The target is a predicted ATPase of the PP-loop superfamily from Methanopyri.

Target sequence: MRAVALLSGGKDSTLAAHLAVEEGYELTHGLTVVPSDPESMMFHVPNADLGALVAQVMGLEPVRIRSGRDDEADIEEIARVLEGLDVDALVSGAIASRYQKERLDRLCEELGIEHVHPLWGMDPFEELELLVERGFEVMIIGVSAAGMDESWLGRRIDEDFIEDIRRLYEKYRIHPAGEGGEYETLVLDAPLFERRIVLERVEKRWDGFSGELIVEEARLMPKRR

Starting minibinder: MRELNPKQREKIYKFILQLVEKFRTAKNPDKKLGYAFKIVSFSRRLIQSMLDDAEDGLSDGDKATIIEVLGYAEEAAKYVIENLQ

Modelled complex:
């Protein structure tokens, strides 16, 4: 079964891609939706293209779709691209949003392909533990939630991170996997990566309640021995 | 976790008002859901801080703020319930 993976560069899409390979799917392409706004691209371009970087280090053919006017336009463009590829499945990192899953389900049904969503309904803490267990190197590149300050930017997801997230969940009911946009991630290394990503230069931005790391320069390095 | 001082509480309150405006006007369900999560979490933090700092009770202004913010959190939480699962 040949599959395309939707890749954002973050932990969910990358983990879903790994689980699909474990289930026997052969990944051929990594599909990334990037912003269409040239002005937005000029100010935030490095982070907008991180999904394609992950596709590259996974040995997949990167395919970019320019974001349209709305989600319907994006779905239509995804469908057009998938029709041009000889694939049996689409892999997504969908976890809990019924809106997101149902739209992709309908897209895949119309194309006669399978929607593979290995994370759907998974306990968020189980997902985080799985990332650590599978040896994913995941960096926090965005933060917007109660109890998270600028010191969270650049952290790795490890057991200490999971414990801190558990405390925030208990106190504030943030979503532990960041489904509400509490944090954004970049996968720097994972089992299917042919090379690891090293961030050479980043700019930290913080406005008092939210912030991000803007990736300005990255380099691909050999995996650690 | 750090306790919030009164200046930080005021900033969070104003941020919650901004989130509520974005939530109510958002057309994209996933963006709207993200705003709803933030409204709930920041509202809980603000209220917890006000209650923790209320050794001699809550002022009438504090009581009014808590009631207002709980209203926002309820509105946001209903949306979350309808759009997850």
């Amino acid at each position: 079964m040949r599959a395309v993976a939707l890749l954002s560069g973050g932990k969910d899409s990358t983990l879903a891609a790994h689980l699909a390979v474990e289930e026997g799917y052969e990944l051929t392409h990594g599909l990334t939706v990037v912003p269409s706004d040239p002005e937005s691209m000029m100010f935030h371009v490095p982070n907008a293209d991180l999904g394609a970087l992950v596709a590259q280090v996974m040995g997949l053919e990167p395919v970019r779709i320019r974001s349209g006017r709305d989600d319907e336009a994006d779905i239509e463009e995804i469908a057009r691209v998938l029709e041009g590829l000889d694939v049996d499945a689409l892999v997504s990192g969908a976890i809990a949003s019924r809106y997101q899953k149902e739209r992709l389900d309908r897209l895949c049904e119309e194309l006669g392909i399978e929607h593979v969503h290995p994370l759907w309904g998974m306990d968020p803490f189980e997902e985080l533990e799985l990332l650590v267990e599978r040896g994913f190197e995941v960096m926090i590149i965005g933060v917007s939630a109660a109890g998270m300050d600028e010191s969270w930017l650049g952290r790795r997801i490890d057991e200490d991170f999971i414990e801190d997230i558990r405390r925030l969940y208990e106190k504030y009911r943030i979503h532990p996997a960041g489904e509400g946009g509490e944090y954004e991630t970049l996968v720097l290394d994972a089992p299917l990566f042919e090379r690891r990503i090293v961030l050479e230069r980043v700019e930290k931005r913080w406005d008092g309640f939210s912030g991000e790391l803007i990736v300005e320069e990255a380099r691909l390095m050999p995996k650690r021995r | 976790m750090r306790e919030l001082n009164p200046k930080q509480r005021e900033k969070i309150y104003k941020f919650i008002l901004q989130l509520v405006e974005k939530f109510r006007t958002a057309k994209n369900p996933d963006k709207k859901l993200g705003y709803a999560f933030k409204i709930v979490s920041f509202s809980r933090r603000l209220i917890q801080s006000m209650l923790d700092d209320a050794e001699d009770g809550l002022s009438d202004g504090d009581k009014a703020t808590i009631i207002e913010v709980l209203g926002y959190a309820e509105e946001a939480a209903k949306y979350v319930i309808e759009n997850l699962q």

All structures and binding effects here are model predictions, so experiments might show something different.

## Arg44Gln and Arg45Tyr

The Arg44Gln and Arg45Tyr changes seem to hurt predicted binding. In the starting binder, our first template, Arg44 hydrogen-bonds to the backbone of target Lys171, and Arg45 lies against target Ala146 and Tyr172. The mutant cannot be placed reliably, and either replacement could be responsible.

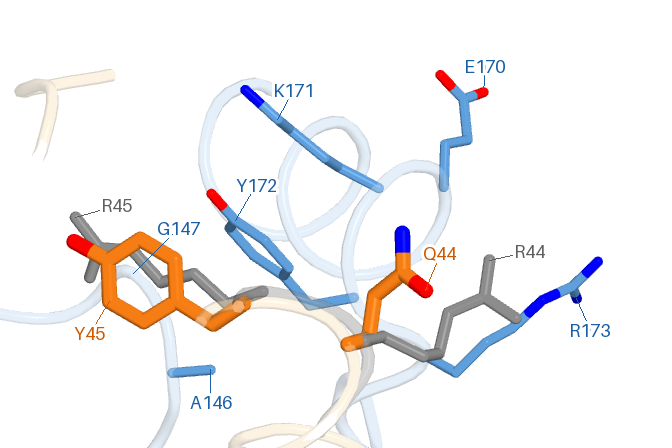
Arg44Gln and Arg45Tyr, with old side chains gray, new ones orange, and target residues including Ala146, Lys171 and Tyr172 blue. Here and below, any dashes link polar atoms that lie close in one sampled model; the discussion ignores those that don't recur across predictions.

## Arg45Trp

Predicted binding after Arg45Trp improves. Tryptophan keeps arginine's contacts with target Ala146 and Tyr172 and adds Gly147, probably because its broad ring covers this loop of small residues better. This mutant becomes the template.

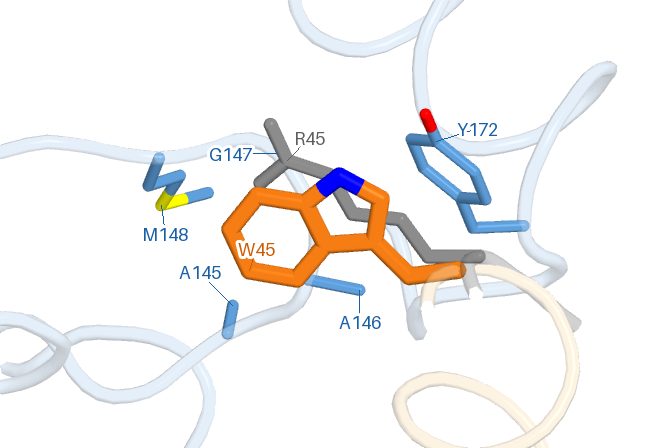
Arg45Trp beside target Ala146, Gly147 and Tyr172.

## Arg44Trp and Leu84Glu

Relative to the template, Arg44Trp with Leu84Glu makes the modelled interaction weaker. Arg44 sits near the like-charged target Arg173, but also bonds to target Lys171, while Leu84's backbone bonds to target Arg98. Losing the arginine's bond may outweigh any relief from repulsion, though this double mutant gives no dependable pose to check.

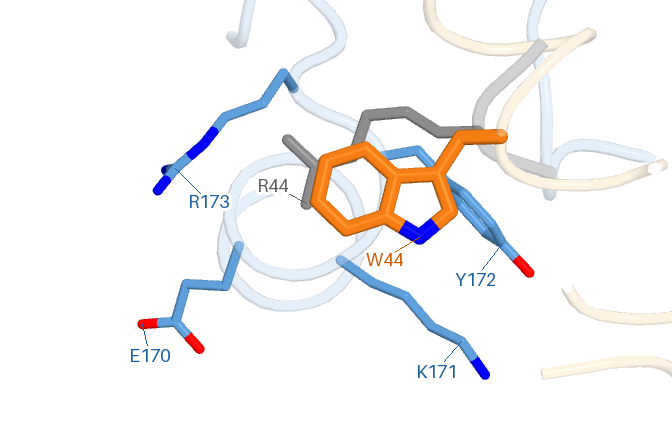
Arg44Trp beside target Lys171, Tyr172 and Arg173.

## Pro29Leu and Asn83Glu

The Pro29Leu and Asn83Glu pair is predicted to hurt. In the template, Pro29 rests on target Tyr99, and Asn83 only grazes target Arg98. Proline may suit the start of the binder's second helix, but the mutant's placement is uncertain and the two effects cannot be separated.

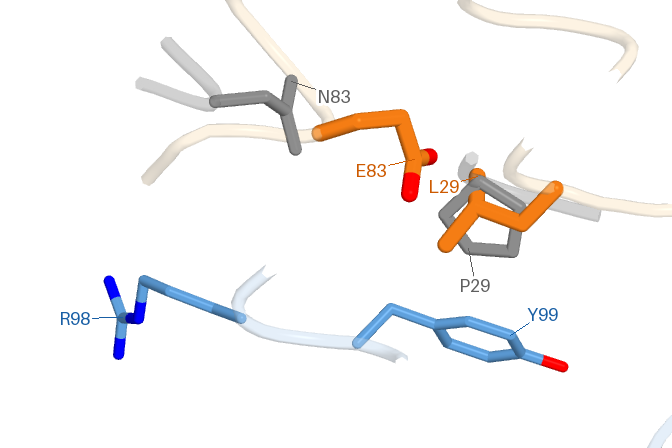
Pro29Leu and Asn83Glu with target Arg98 and Tyr99.

## Ile12Leu

Computed binding improves after Ile12Leu. Both side chains touch target Phe209, and now the binder's Trp45 reaches that ring too. Moving the branch point probably lets these hydrophobic groups fit together more closely. Leu12 joins the template.

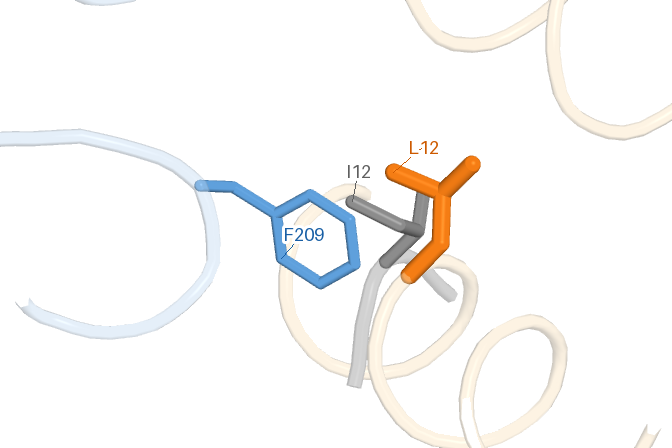
Ile12Leu beside target Phe209.

## Lys38Ile and Phe42Tyr

Compared with the template, Lys38Ile with Phe42Tyr makes the predicted interaction much weaker, leaving no trustworthy pose. The binder's Lys38 donates a hydrogen bond to target Ser144, which an isoleucine side chain cannot do. Its Phe42 nestles against target Ser144, Ala145, Ala146 and Phe209, where an added hydroxyl may not fit.

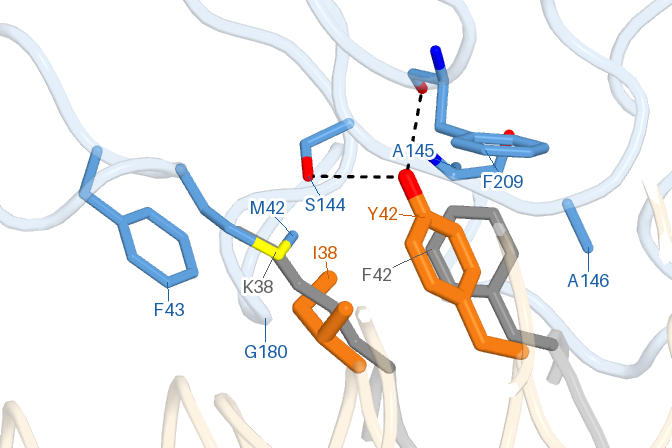
Lys38Ile and Phe42Tyr with target Ser144, Ala145, Ala146, Gly180 and Phe209.

## Phe42Tyr and Asn83Ser

The Phe42Tyr and Asn83Ser changes seem to hurt modelled binding badly, again without a reliable pose. The binder's Asn83 only brushes target Ala96 and Arg98, so suspicion falls on Tyr42, shared with the previous mutant. Burying its hydroxyl in a mostly nonpolar site could be costly, although neither mutant tests it alone.

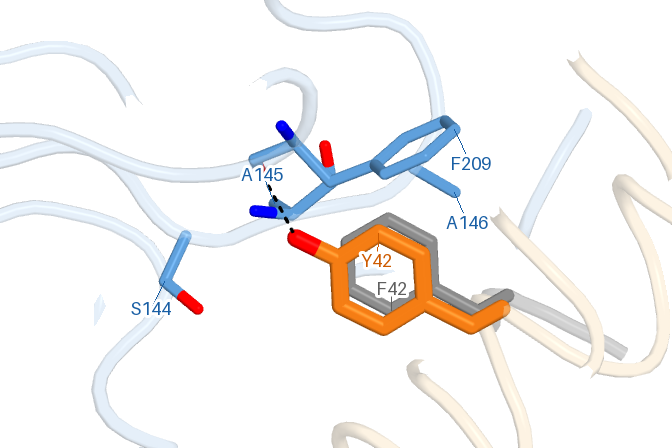
Phe42Tyr among target Ser144, Ala145, Ala146 and Phe209.

## Pro29Tyr

Predicted binding deteriorates sharply after Pro29Tyr. Tyrosine still meets target Tyr99, but the binder's Asp30 and Lys38 lose their hydrogen bonds to target Ser97 and Ser144, and its Phe37 leaves target His175. The bulky ring apparently shifts the whole helix out of position.

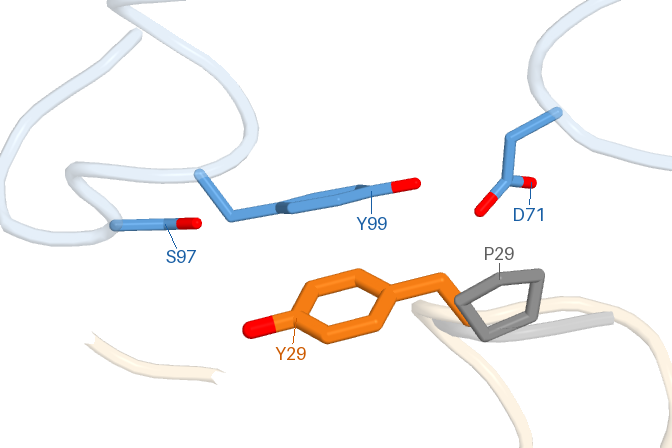
Pro29Tyr near target Asp71, Ser97 and Tyr99, with the old binder laid onto the new pose.

## Pro29Val and Asp30Ser

Relative to the template, Pro29Val with Asp30Ser weakens the computed interaction. Val29 hardly reaches target Tyr99, and Ser30 bonds to target Asp71, whereas aspartate bonds to Ser97. Contacts with target His175, Ser144 and Tyr172 are lost further along the helix, suggesting again that its first turn positions the rest.

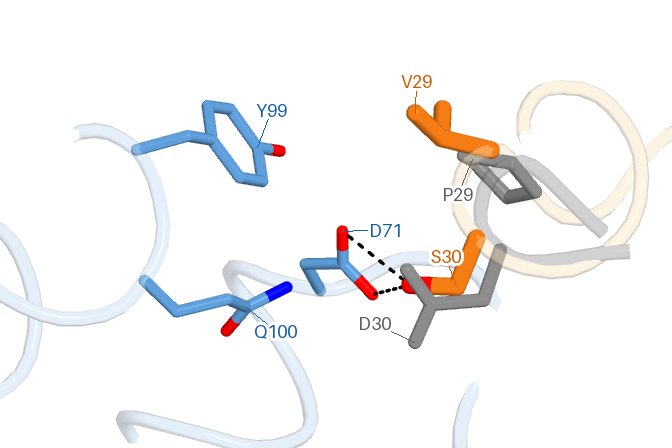
Pro29Val and Asp30Ser near target Asp71, Tyr99 and Gln100, with the old binder superimposed on the new pose.

## Phe15Asp and Asn83Asp

The Phe15Asp and Asn83Asp changes are expected to hurt severely. The binder's Phe15 lies against target Phe209, while its Asn83 is peripheral. No convincing pose emerges, but trading an aromatic contact for a charge beside a hydrophobic ring is the likelier cause.

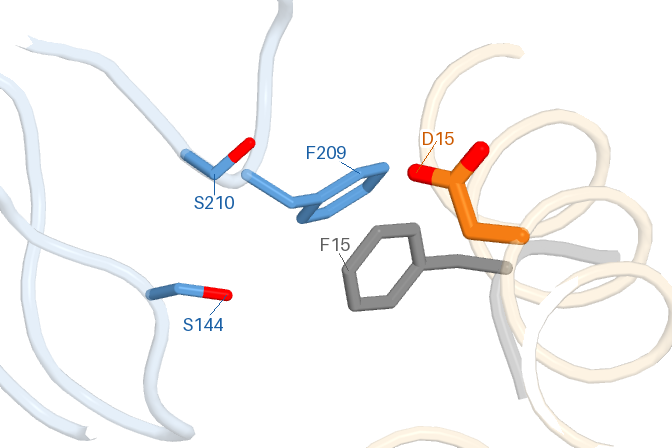
Phe15Asp near target Ser144, Phe209 and Ser210.

## Gly34Gln and Phe37Met

Modelled binding after Gly34Gln and Phe37Met improves greatly. Glutamine settles against target Gly180, which glycine scarcely reaches. Methionine keeps phenylalanine's contacts with target His175 and Gly180 and adds Glu179. Elsewhere, binder Tyr35 meets target Met41 and binder Asn83 gains a backbone bond with target Arg98, while some packing against target Ser144 and Tyr172 is lost.

The flexible side chains plausibly follow this glycine-rich loop better, though their separate shares are unknown. Both enter the template.

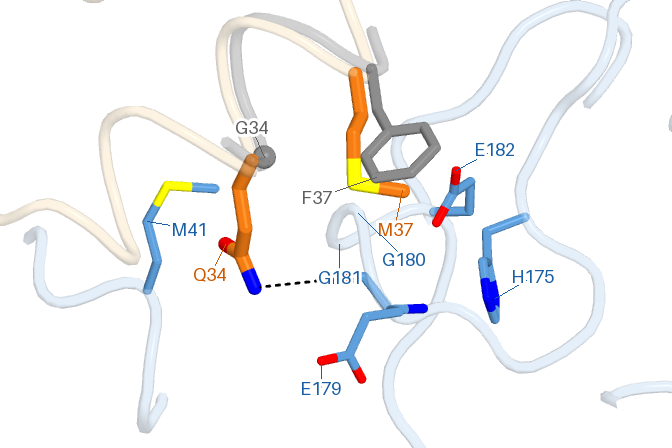
Gly34Gln and Phe37Met with target His175, Glu179 and Gly180.

## Leu33Lys and Lys38His

Against the template, Leu33Lys with Lys38His makes the predicted interaction far weaker. Leu33 rests on target Ser97, whereas lysine finds no lasting partner. His38 bonds to the backbones of target Ser144 and Gly180 but lacks Lys38's packing against target Gly181. The binder's Tyr35 and Met37 also lose contacts, so the new bonds apparently fail to offset poorer packing.

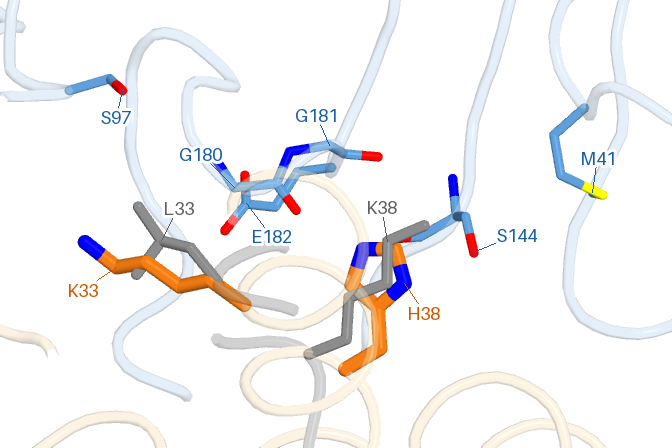
Leu33Lys and Lys38His with target Ser97, Ser144, Gly180 and Gly181.

## Asp52Gln

The Asp52Gln change seems to do essentially nothing to predicted binding. Aspartate only skims target Lys171, and glutamine holds no stable contact. Binder Gln48 gains contacts while binder Met1 and Tyr35 lose some, perhaps cancelling out. The template keeps Asp52.

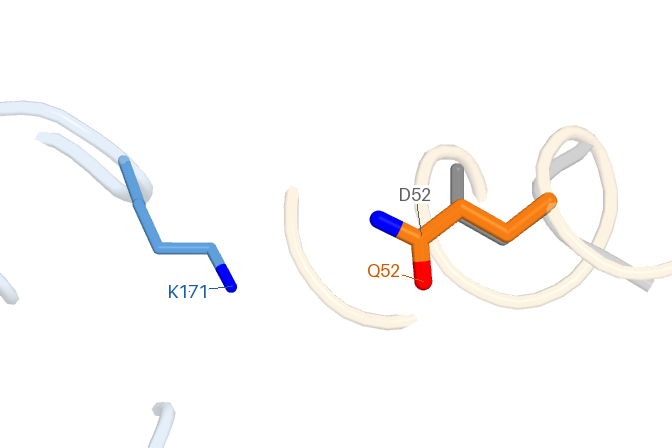
Asp52Gln near target Lys171.

## Arg2Glu and Gln48Ile

Computed binding improves after Arg2Glu and Gln48Ile. Arg2 bonds to the backbones of target Met148 and Gly208. Glutamate instead forms salt bridges with target Arg167 and Lys171 and a hydrogen bond with Tyr172. Ile48 keeps glutamine's contact with target Lys171 and adds Tyr172, while binder Met1 leaves both. Charge pairing and nonpolar packing could each contribute, and both replacements are carried forward.

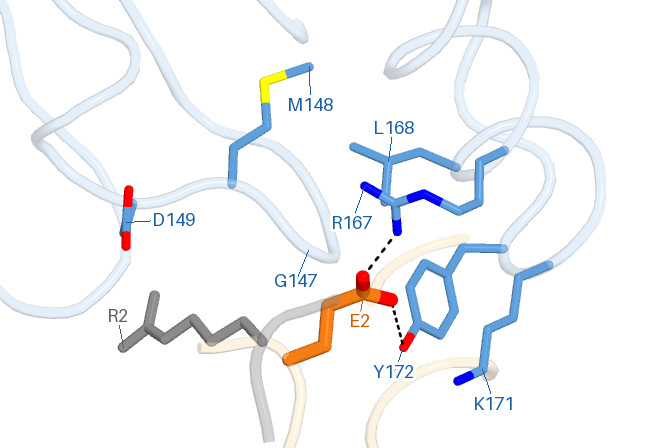
Arg2Glu with target Met148, Arg167, Lys171 and Tyr172.

## Leu12Tyr

Relative to the template, Leu12Tyr makes the modelled interaction weaker. Tyrosine still touches target Phe209, but binder Trp45 loses that ring and bonds to target Tyr172, which binder Glu2 releases. The larger side chain probably crowds a cluster that leucine fits, so Leu12 stays.

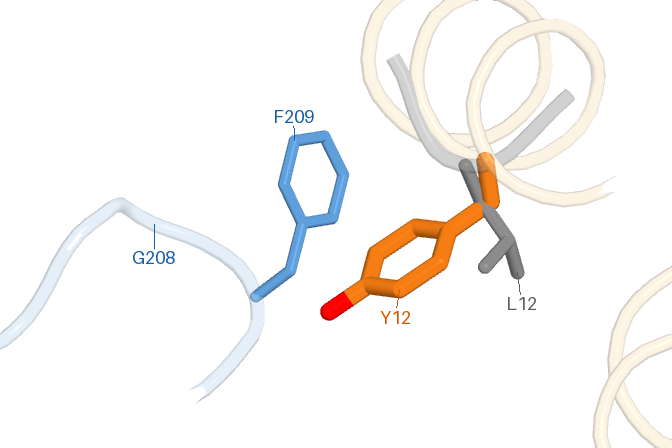
Leu12Tyr beside target Gly208 and Phe209.

## What the predictions favor

The best design carries Arg2Glu, Ile12Leu, Gly34Gln, Phe37Met, Arg45Trp and Gln48Ile, and is predicted to bind far better than the start.

Final sequence: MEELNPKQREKLYKFILQLVEKFRTAKNPDKKLQYAMKIVSFSRWLIISMLDDAEDGLSDGDKATIIEVLGYAEEAAKYVIENLQ

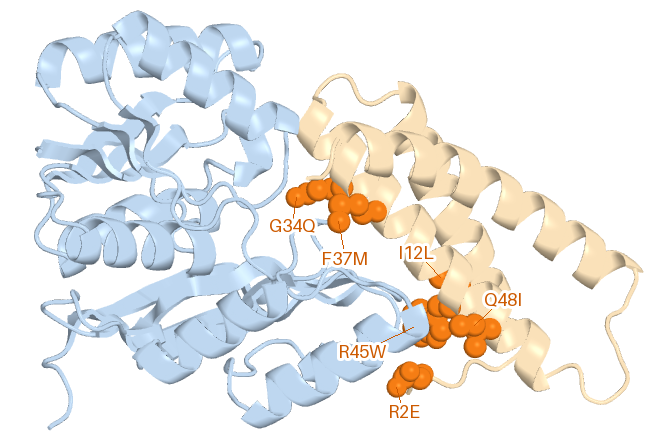
The final complex, with the target pale blue, the binder pale orange and side chains that differ from the start as orange spheres.

The predictions favor closely fitted hydrophobic side chains around target Phe209 and the Ser144 to Gly147 loop, supplied by the binder's Leu12, Phe15, Phe42 and Trp45. Against the target's Gly180 loop, they prefer the flexible Gln34 and Met37 together, with binder Lys38 bonding to target Ser144. The binder's second helix does best starting with Pro29, Asp30 and Leu33 against target Ser97 and Tyr99. Facing the target's basic helix from Arg167 to Tyr172, the favored binder combination is an acidic Glu2, a nonpolar Ile48 and a hydrogen-bond donor in Arg44.

The clearest things to avoid are tyrosines at binder positions 12 and 29. On the less direct evidence of paired replacements, the predictions also disfavor a hydroxyl at 42, a charge at 15 or 33, and giving up Asp30, Lys38 or Arg44.